# Mutating a minibinder against an Escherichia DUF3168 domain-containing protein

Target: MKLISNVKKSIMTVLNSFEPLTQRQTIGTGVKSFQLVSTVYNLNRQCFSSMDMMGDFTFDFIVSNIPGTVPVDYDDVVEHVLSNYSNVFRTNNIGVLSIEFENTSDNHDKTMGDMNTLLFRINITAIEK

Starting binder: GLYLYDFFLDMAKMTREEREEYIRAFKEFKREKAPKAKSPKELRRALAEFLESFMRKLIRRRQ

In silico complex, binder last:
């Protein structure tokens, strides 16, 4: 039970520490928010009576940009997560066994009327201590 | 235990090619070896062996 909430808390903490969220620039990248749109998870039933020990998680996020700024570069989000996830997850007693990133055009611009959005997906396999 | 996995598996320290190779190997582990574990202790042991084996290959290749 705690695995799901701690994984979600951890990934949101990592994303909300993304530096462009706090900077205003005339020509730089400005991020207004990360919105969690979807969470899909499958807990590993092979953990037997310890059912919440390991799981696969898929998180879909919308990045809303500050109007008048350059839209966020997907590679910058990926680099930020890769550079910062380990300590945050460890603090929440979560071991990350794999983390993968997807940016698909099929998910682009799902939010009508928000011209400065990026839709991306993070796949995490995690184990609880 | 779990902190060991965090120390040895830091994907920020891998190249893109190494991360892709790791992910392929880990998916194979999840399909073939993880389901055979009969307890959390067995799963942790199998996982530690997998991680140690992969990291040994990576270190050898970098030399």
């Amino acid at each position: 039970m705690k695995l799901i909430s701690n994984v979600k808390k951890s990934i949101m903490t990592v994303l909300n520490s993304f530096e462009p969220l706090t900077q205003r620039q005339t020509i730089g990248t400005g991020v207004k928010s990360f919105q969690l749109v979807s969470t899909v998870y499958n807990l590993n039933r092979q953990c037997f009576s310890s059912m919440d020990m390991m799981g696969d998680f898929t998180f879909d996020f919308i990045v809303s940009n500050i109007p008048g700024t350059v839209p966020v570069d997907y590679d910058d989000v990926v680099e930020h997560v890769l550079s910062n996830y380990s300590n945050v997850f460890r603090t929440n007693n979560i071991g990350v066994l794999s983390i993968e990133f997807e940016n698909t055009s099929d998910n682009h611009d799902k939010t009508m009327g928000d011209m400065n959005t990026l839709l991306f997906r993070i796949n995490i396999t995690a184990i609880e201590k | 235990g779990l902190y060991l996995y965090d120390f040895f598996l830091d994907m920020a320290k891998m190249t893109r090619e190494e991360r892709e190779e790791y992910i392929r190997a880990f998916k194979e582990f999840k399909r073939e070896k993880a389901p055979k574990a009969k307890s959390p202790k067995e799963l942790r042991r199998a996982l530690a062996e997998f991680l140690e084996s992969f990291m040994r290959k990576l270190i050898r290749r970098r030399q």

All structures and effects on binding below came from computation, not experiment.

## The two binder helices and the target's strands

Round 1 combined A12->I, F26->Q and P40->V, which were predicted to put the binder far behind the parent sequence. Loop residue A12 had grazed target L82 and S83, F26 in helix 1 had packed on target L97, S98 and T125, and P40 in helix 2 had rested on target M53. No reliable pose emerged, and the three effects could not be separated.

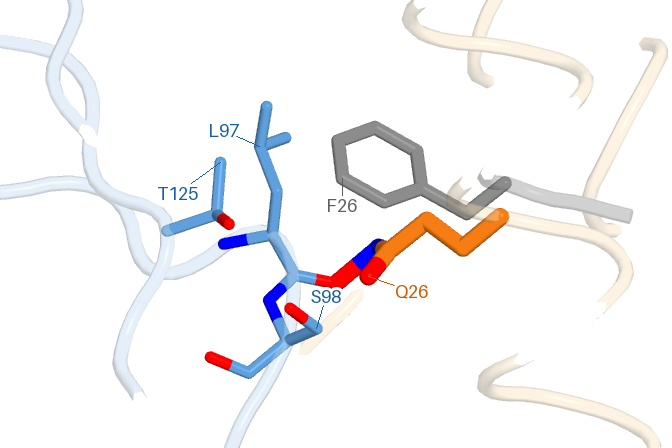
Binder F26->Q beside target L97, S98 and T125, with the old side chain gray, the new one orange and target residues blue. In every panel, a dashed line is a polar contact in that particular model; the text goes by what most predictions agree on, which may be fewer bonds.

For round 2, I23->N in helix 1, the predicted call was flat. Isoleucine had packed on target S98 and E100, while asparagine hydrogen-bonded to S98 and still touched E100. This polar patch seemed to accept either, and the parent sequence stayed.

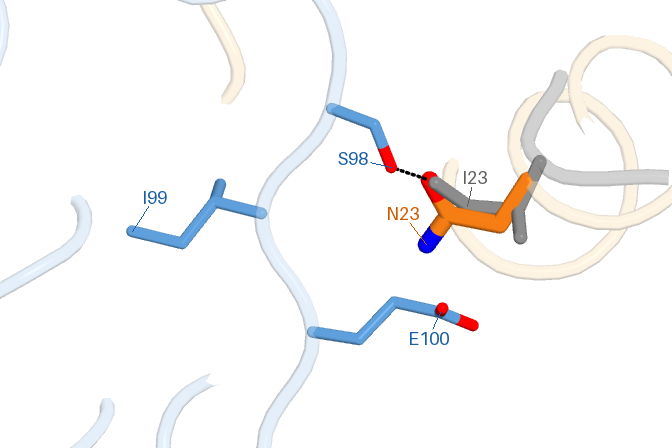
Binder I23->N beside target S98, I99 and E100.

Round 3, with K30->I, S39->T and L47->H, was classed as strongly affinity-reducing in the prediction, with no dependable pose. K30 in helix 1 had formed a salt bridge with target D56 and a hydrogen bond to T125, neither possible for isoleucine's side chain. L47 in helix 2 had packed on target L97, a greasy partner for polar histidine, while loop residue S39 had only brushed target F48. Any of the three could have contributed.

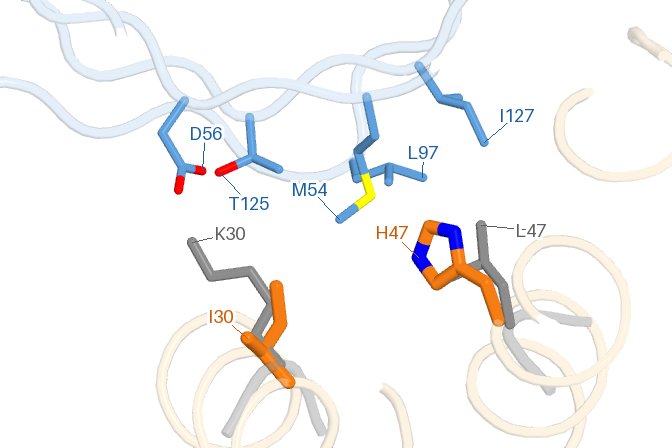
Binder K30->I and L47->H, overlaid on the earlier pose, near target M54, D56, L97, T125 and I127.

With L43->F engineered into helix 2 in round 4, the target was expected to find an essentially unchanged partner. Leucine had touched target M53, and the larger ring also reached M54 and I127. However, binder I23 lost its contact with target S98, possibly offsetting that gain, and the mutation was dropped.

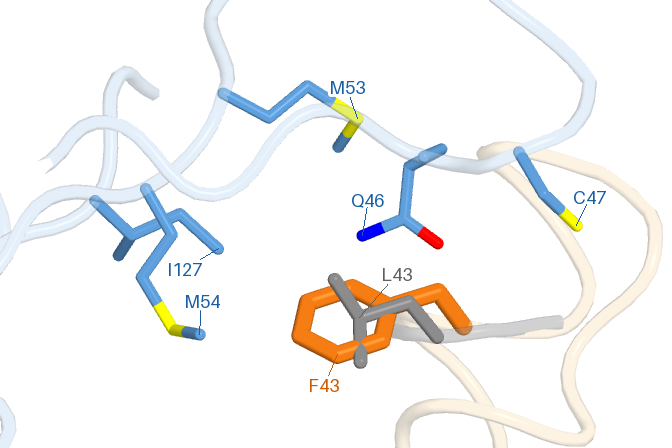
Binder L43->F among target Q46, C47, M53, M54 and I127.

In the S39->W, P40->L variant of round 5, modelled recognition was far poorer than in the parent sequence. The old residues had sat by target F48 and M53, respectively, and the new ones gave no trustworthy pose. Added bulk or the loss of proline's rigidity may have disturbed the start of helix 2.

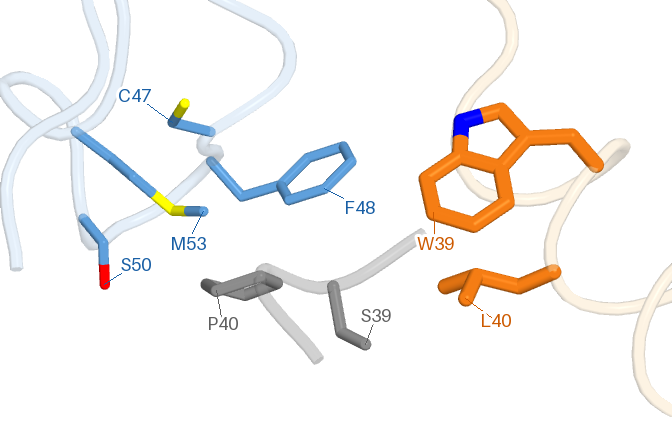
Binder S39->W and P40->L, overlaid on the earlier pose, near target C47, F48, S50 and M53.

Round 6 tried F26->Y alone, and it was predicted to fall far behind the parent sequence. One added hydroxyl turned the packing on target L97, S98 and T125 into an uncertain pose. That suggested a snug site with little room for a polar tip.

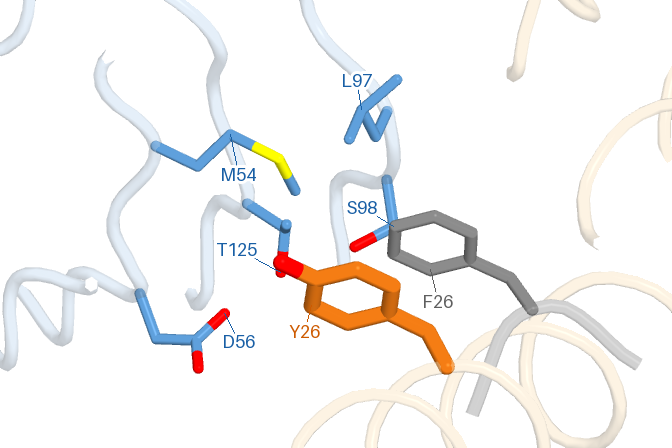
Binder F26->Y among target M54, D56, L97, S98 and T125.

Round 7 paired I23->N with L47->W, and the computed call was that binding went up. N23 again hydrogen-bonded to target S98, and W47 replaced leucine against target L97. In the binder's N-terminal loop, L9 left target L97 and gained a backbone hydrogen bond to Y85, while M11 moved from target S98 to L82 and Y85. Binder K30 lost its bond to target T125.

Since I23->N alone had been neutral, tryptophan's broad hydrophobic face probably mattered, though perhaps only alongside N23. This became the parent sequence.

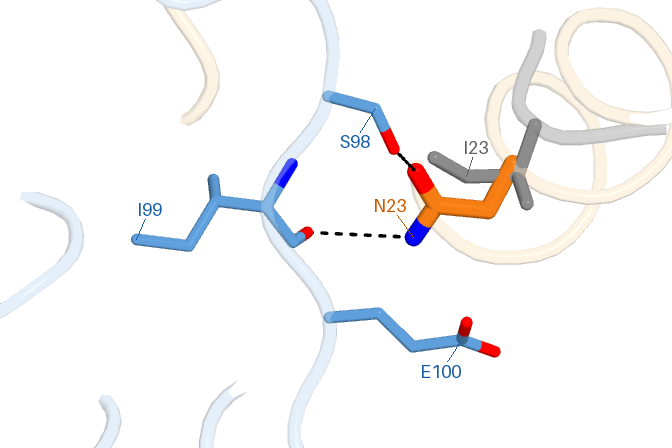
Binder I23->N, from the double mutant, beside target S98, I99 and E100.

## The edge of the interface near target C47 to D56

Round 8's mutation, K30->R, was classed as affinity-neutral by prediction. Arginine kept the salt bridge with target D56 and restored the hydrogen bond to T125, while binder R44 gained a salt bridge with target D52. Either positive residue apparently served at position 30, and lysine stayed.

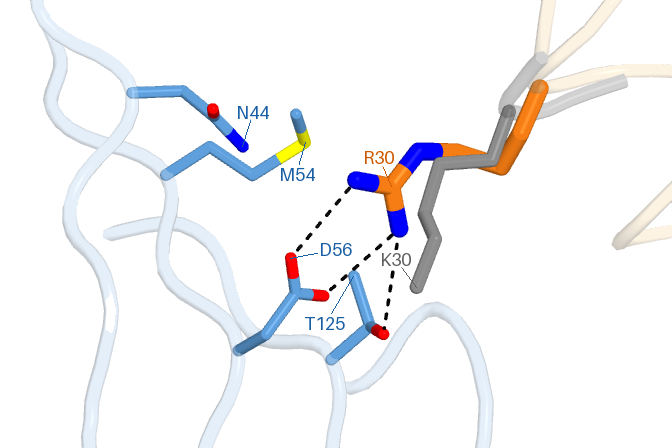
Binder K30->R near target N44, M54, D56 and T125.

Round 9 introduced P40->Y, which was expected to leave the binder about as tight a partner as before. Proline had packed on target F48 and M53, whereas tyrosine only skimmed M53. Proline was retained but looked dispensable, weakening the case that its loss explained rounds 1 and 5.

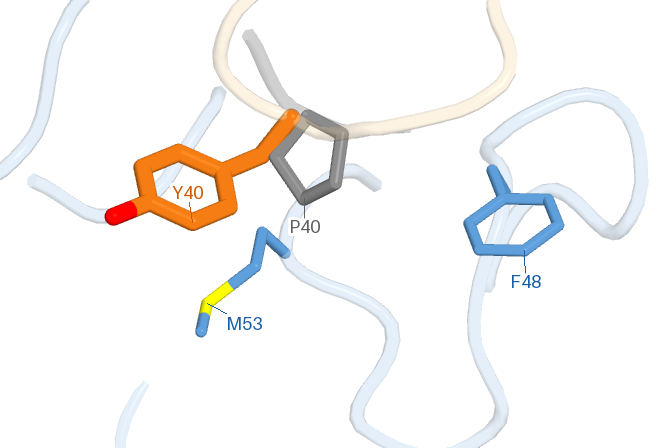
Binder P40->Y near target F48 and M53.

In round 10's K38->R variant, predicted recognition improved over the parent sequence. Both side chains, in the loop between the helices, made only glancing contact with target C47, so the contacts did not explain the gain. R38 was carried forward.

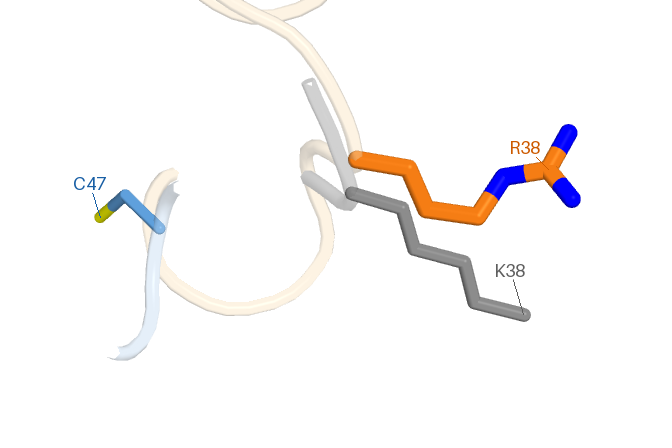
Binder K38->R near target C47.

## The binder's loops and the target's helices

Round 11 brought together M11->Q, R16->S and F26->L, predicted to land far behind the parent sequence. M11 had nestled against target L82, Y85 and I99, and R16 in helix 1 had formed a salt bridge with target D75. The mutations made a hydrophobic contact polar, removed a charge and took away the ring facing target L97. No credible pose remained to show which mattered.

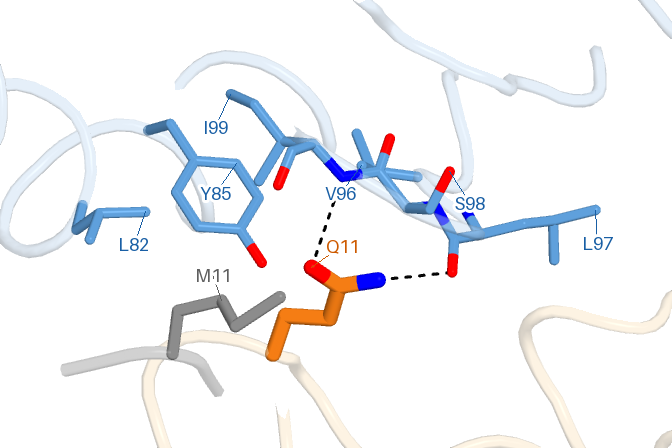
Binder M11->Q among target L82, Y85, V96, L97, S98 and I99.

For D10->L, A37->W and R38->Y in round 12, the modelled call was sharply down. The old loop residues had lightly touched target Y85, Q46 and C47, and none of their replacements held a steady contact. The pose shifted: binder F8 left target R90 for V96 and L97, L9 lost its backbone bond to target Y85, and M11 traded target L82 for L97. Hydrophobic additions at the fringe had evidently offered no new grip.

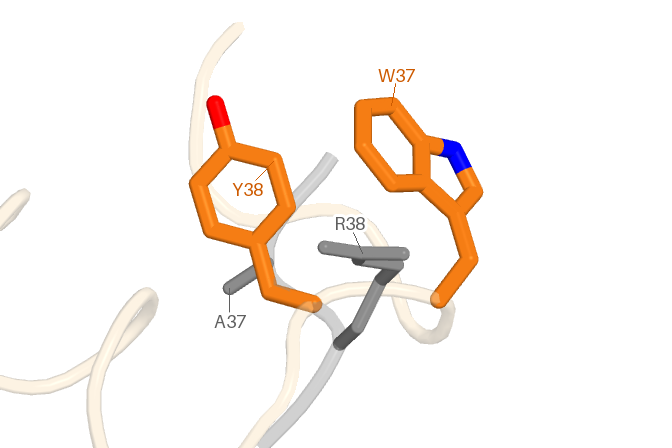
Binder A37->W and R38->Y, with the old binder overlaid on the new pose and no target residue close enough to draw.

## The surface around target L97 and I127

Round 13, combining N23->I, L43->F and W47->L, fell in the predicted affinity-reducing class. I23 touched target E100 but lacked the hydrogen bond to S98, F43 added target C47 and I127 to M54, and L47 still met target L97. The pose moved, and binder M11 lost target L82. Since L43->F had earlier been neutral, undoing the round 7 pair was the likelier cause.

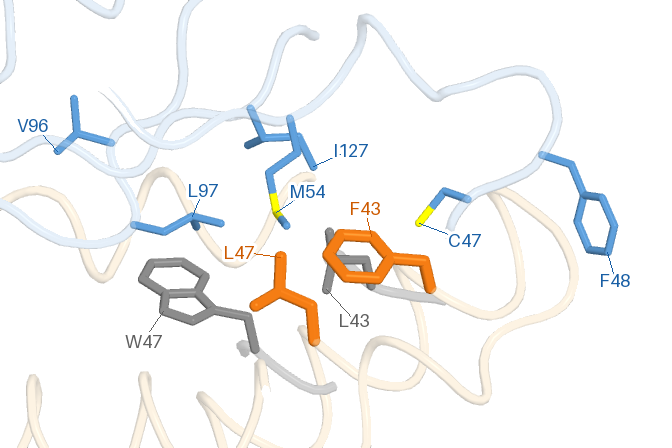
Binder L43->F and W47->L near target C47, F48, M54, V96, L97 and I127.

With F26->L alone in round 14, the target was expected to find a much looser partner. Phenylalanine's packing on target L97, S98 and T125 gave way to an unresolved pose. Leucine is also hydrophobic, so the flat ring's size and shape probably counted. This mutation could have accounted for round 11 by itself.

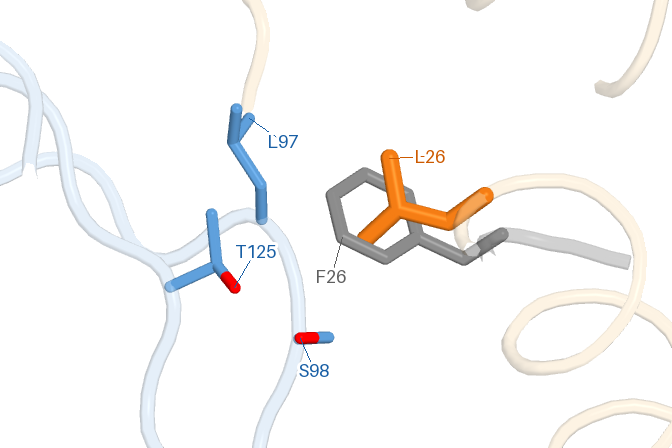
Binder F26->L beside target L97, S98 and T125.

In round 15's variant, carrying F8->E, A34->W and R44->Y, computed recognition was better than in the parent sequence. F8 had packed on target R90, and glutamate formed a salt bridge with it. A34 in helix 1 had lacked a steady contact, while tryptophan reached target M54 and T125. R44 in helix 2 had touched target I127 and bonded to the E128 backbone, but sat near the like charge of K129. Uncharged tyrosine packed on target L97 and I127 instead.

Binder A12 also gained a backbone-to-backbone hydrogen bond with target L82 and packing on S83. Each mutation made chemical sense, but none was tried alone. All three entered the parent sequence.

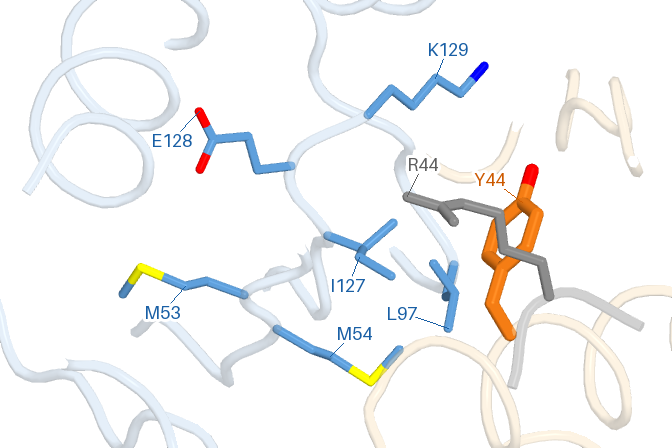
Binder R44->Y among target M53, M54, L97, I127, E128 and K129.

Round 16 applied F26->L to this new parent sequence, and it was predicted to come out far behind. Without the ring on target L97, S98 and T125, the pose was again unreliable. The new contacts apparently could not compensate.

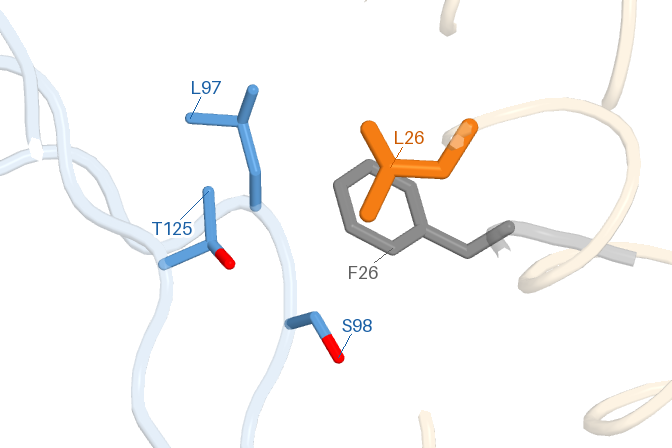
Binder F26->L in the updated background, beside target L97, S98 and T125.

## What the target wants

The best design came from round 15 and carried F8->E, I23->N, A34->W, K38->R, R44->Y and L47->W. It had a confidently modelled interface and was predicted to bind far better than the starting binder.

Final binder: GLYLYDFELDMAKMTREEREEYNRAFKEFKREKWPKARSPKELYRAWAEFLESFMRKLIRRRQ

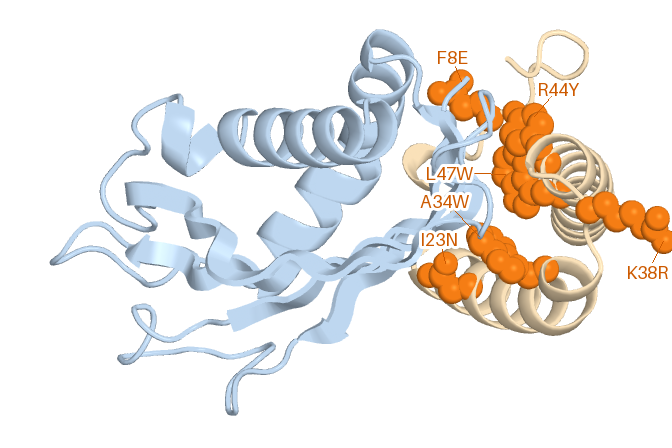
The final complex, with the target pale blue, the binder pale orange and side chains differing from the start as orange spheres.

Above all, the predictions favored phenylalanine at binder position 26, against target L97, S98 and T125. Around it, the best design placed aromatic W34, Y44 and W47 over target M54, L97, T125 and I127, though each had arrived with other mutations. Its N-terminal loop held the target's helical edge through hydrophobic M11 and backbone hydrogen bonds from L9, M11 and A12.

The favored rim had complementary charges: binder E8 with target R90, R19 with E79, K27 with E100, and K30 with D56. Binder N23 supplied a hydrogen bond to target S98, and arginine was preferred at position 38 for unclear reasons.

The predictions argued most clearly against replacing binder F26, even with tyrosine or leucine. Bulky hydrophobic residues at positions 37 to 39 and loss of the positive charge at 30 also looked risky, though only combined mutations tested them.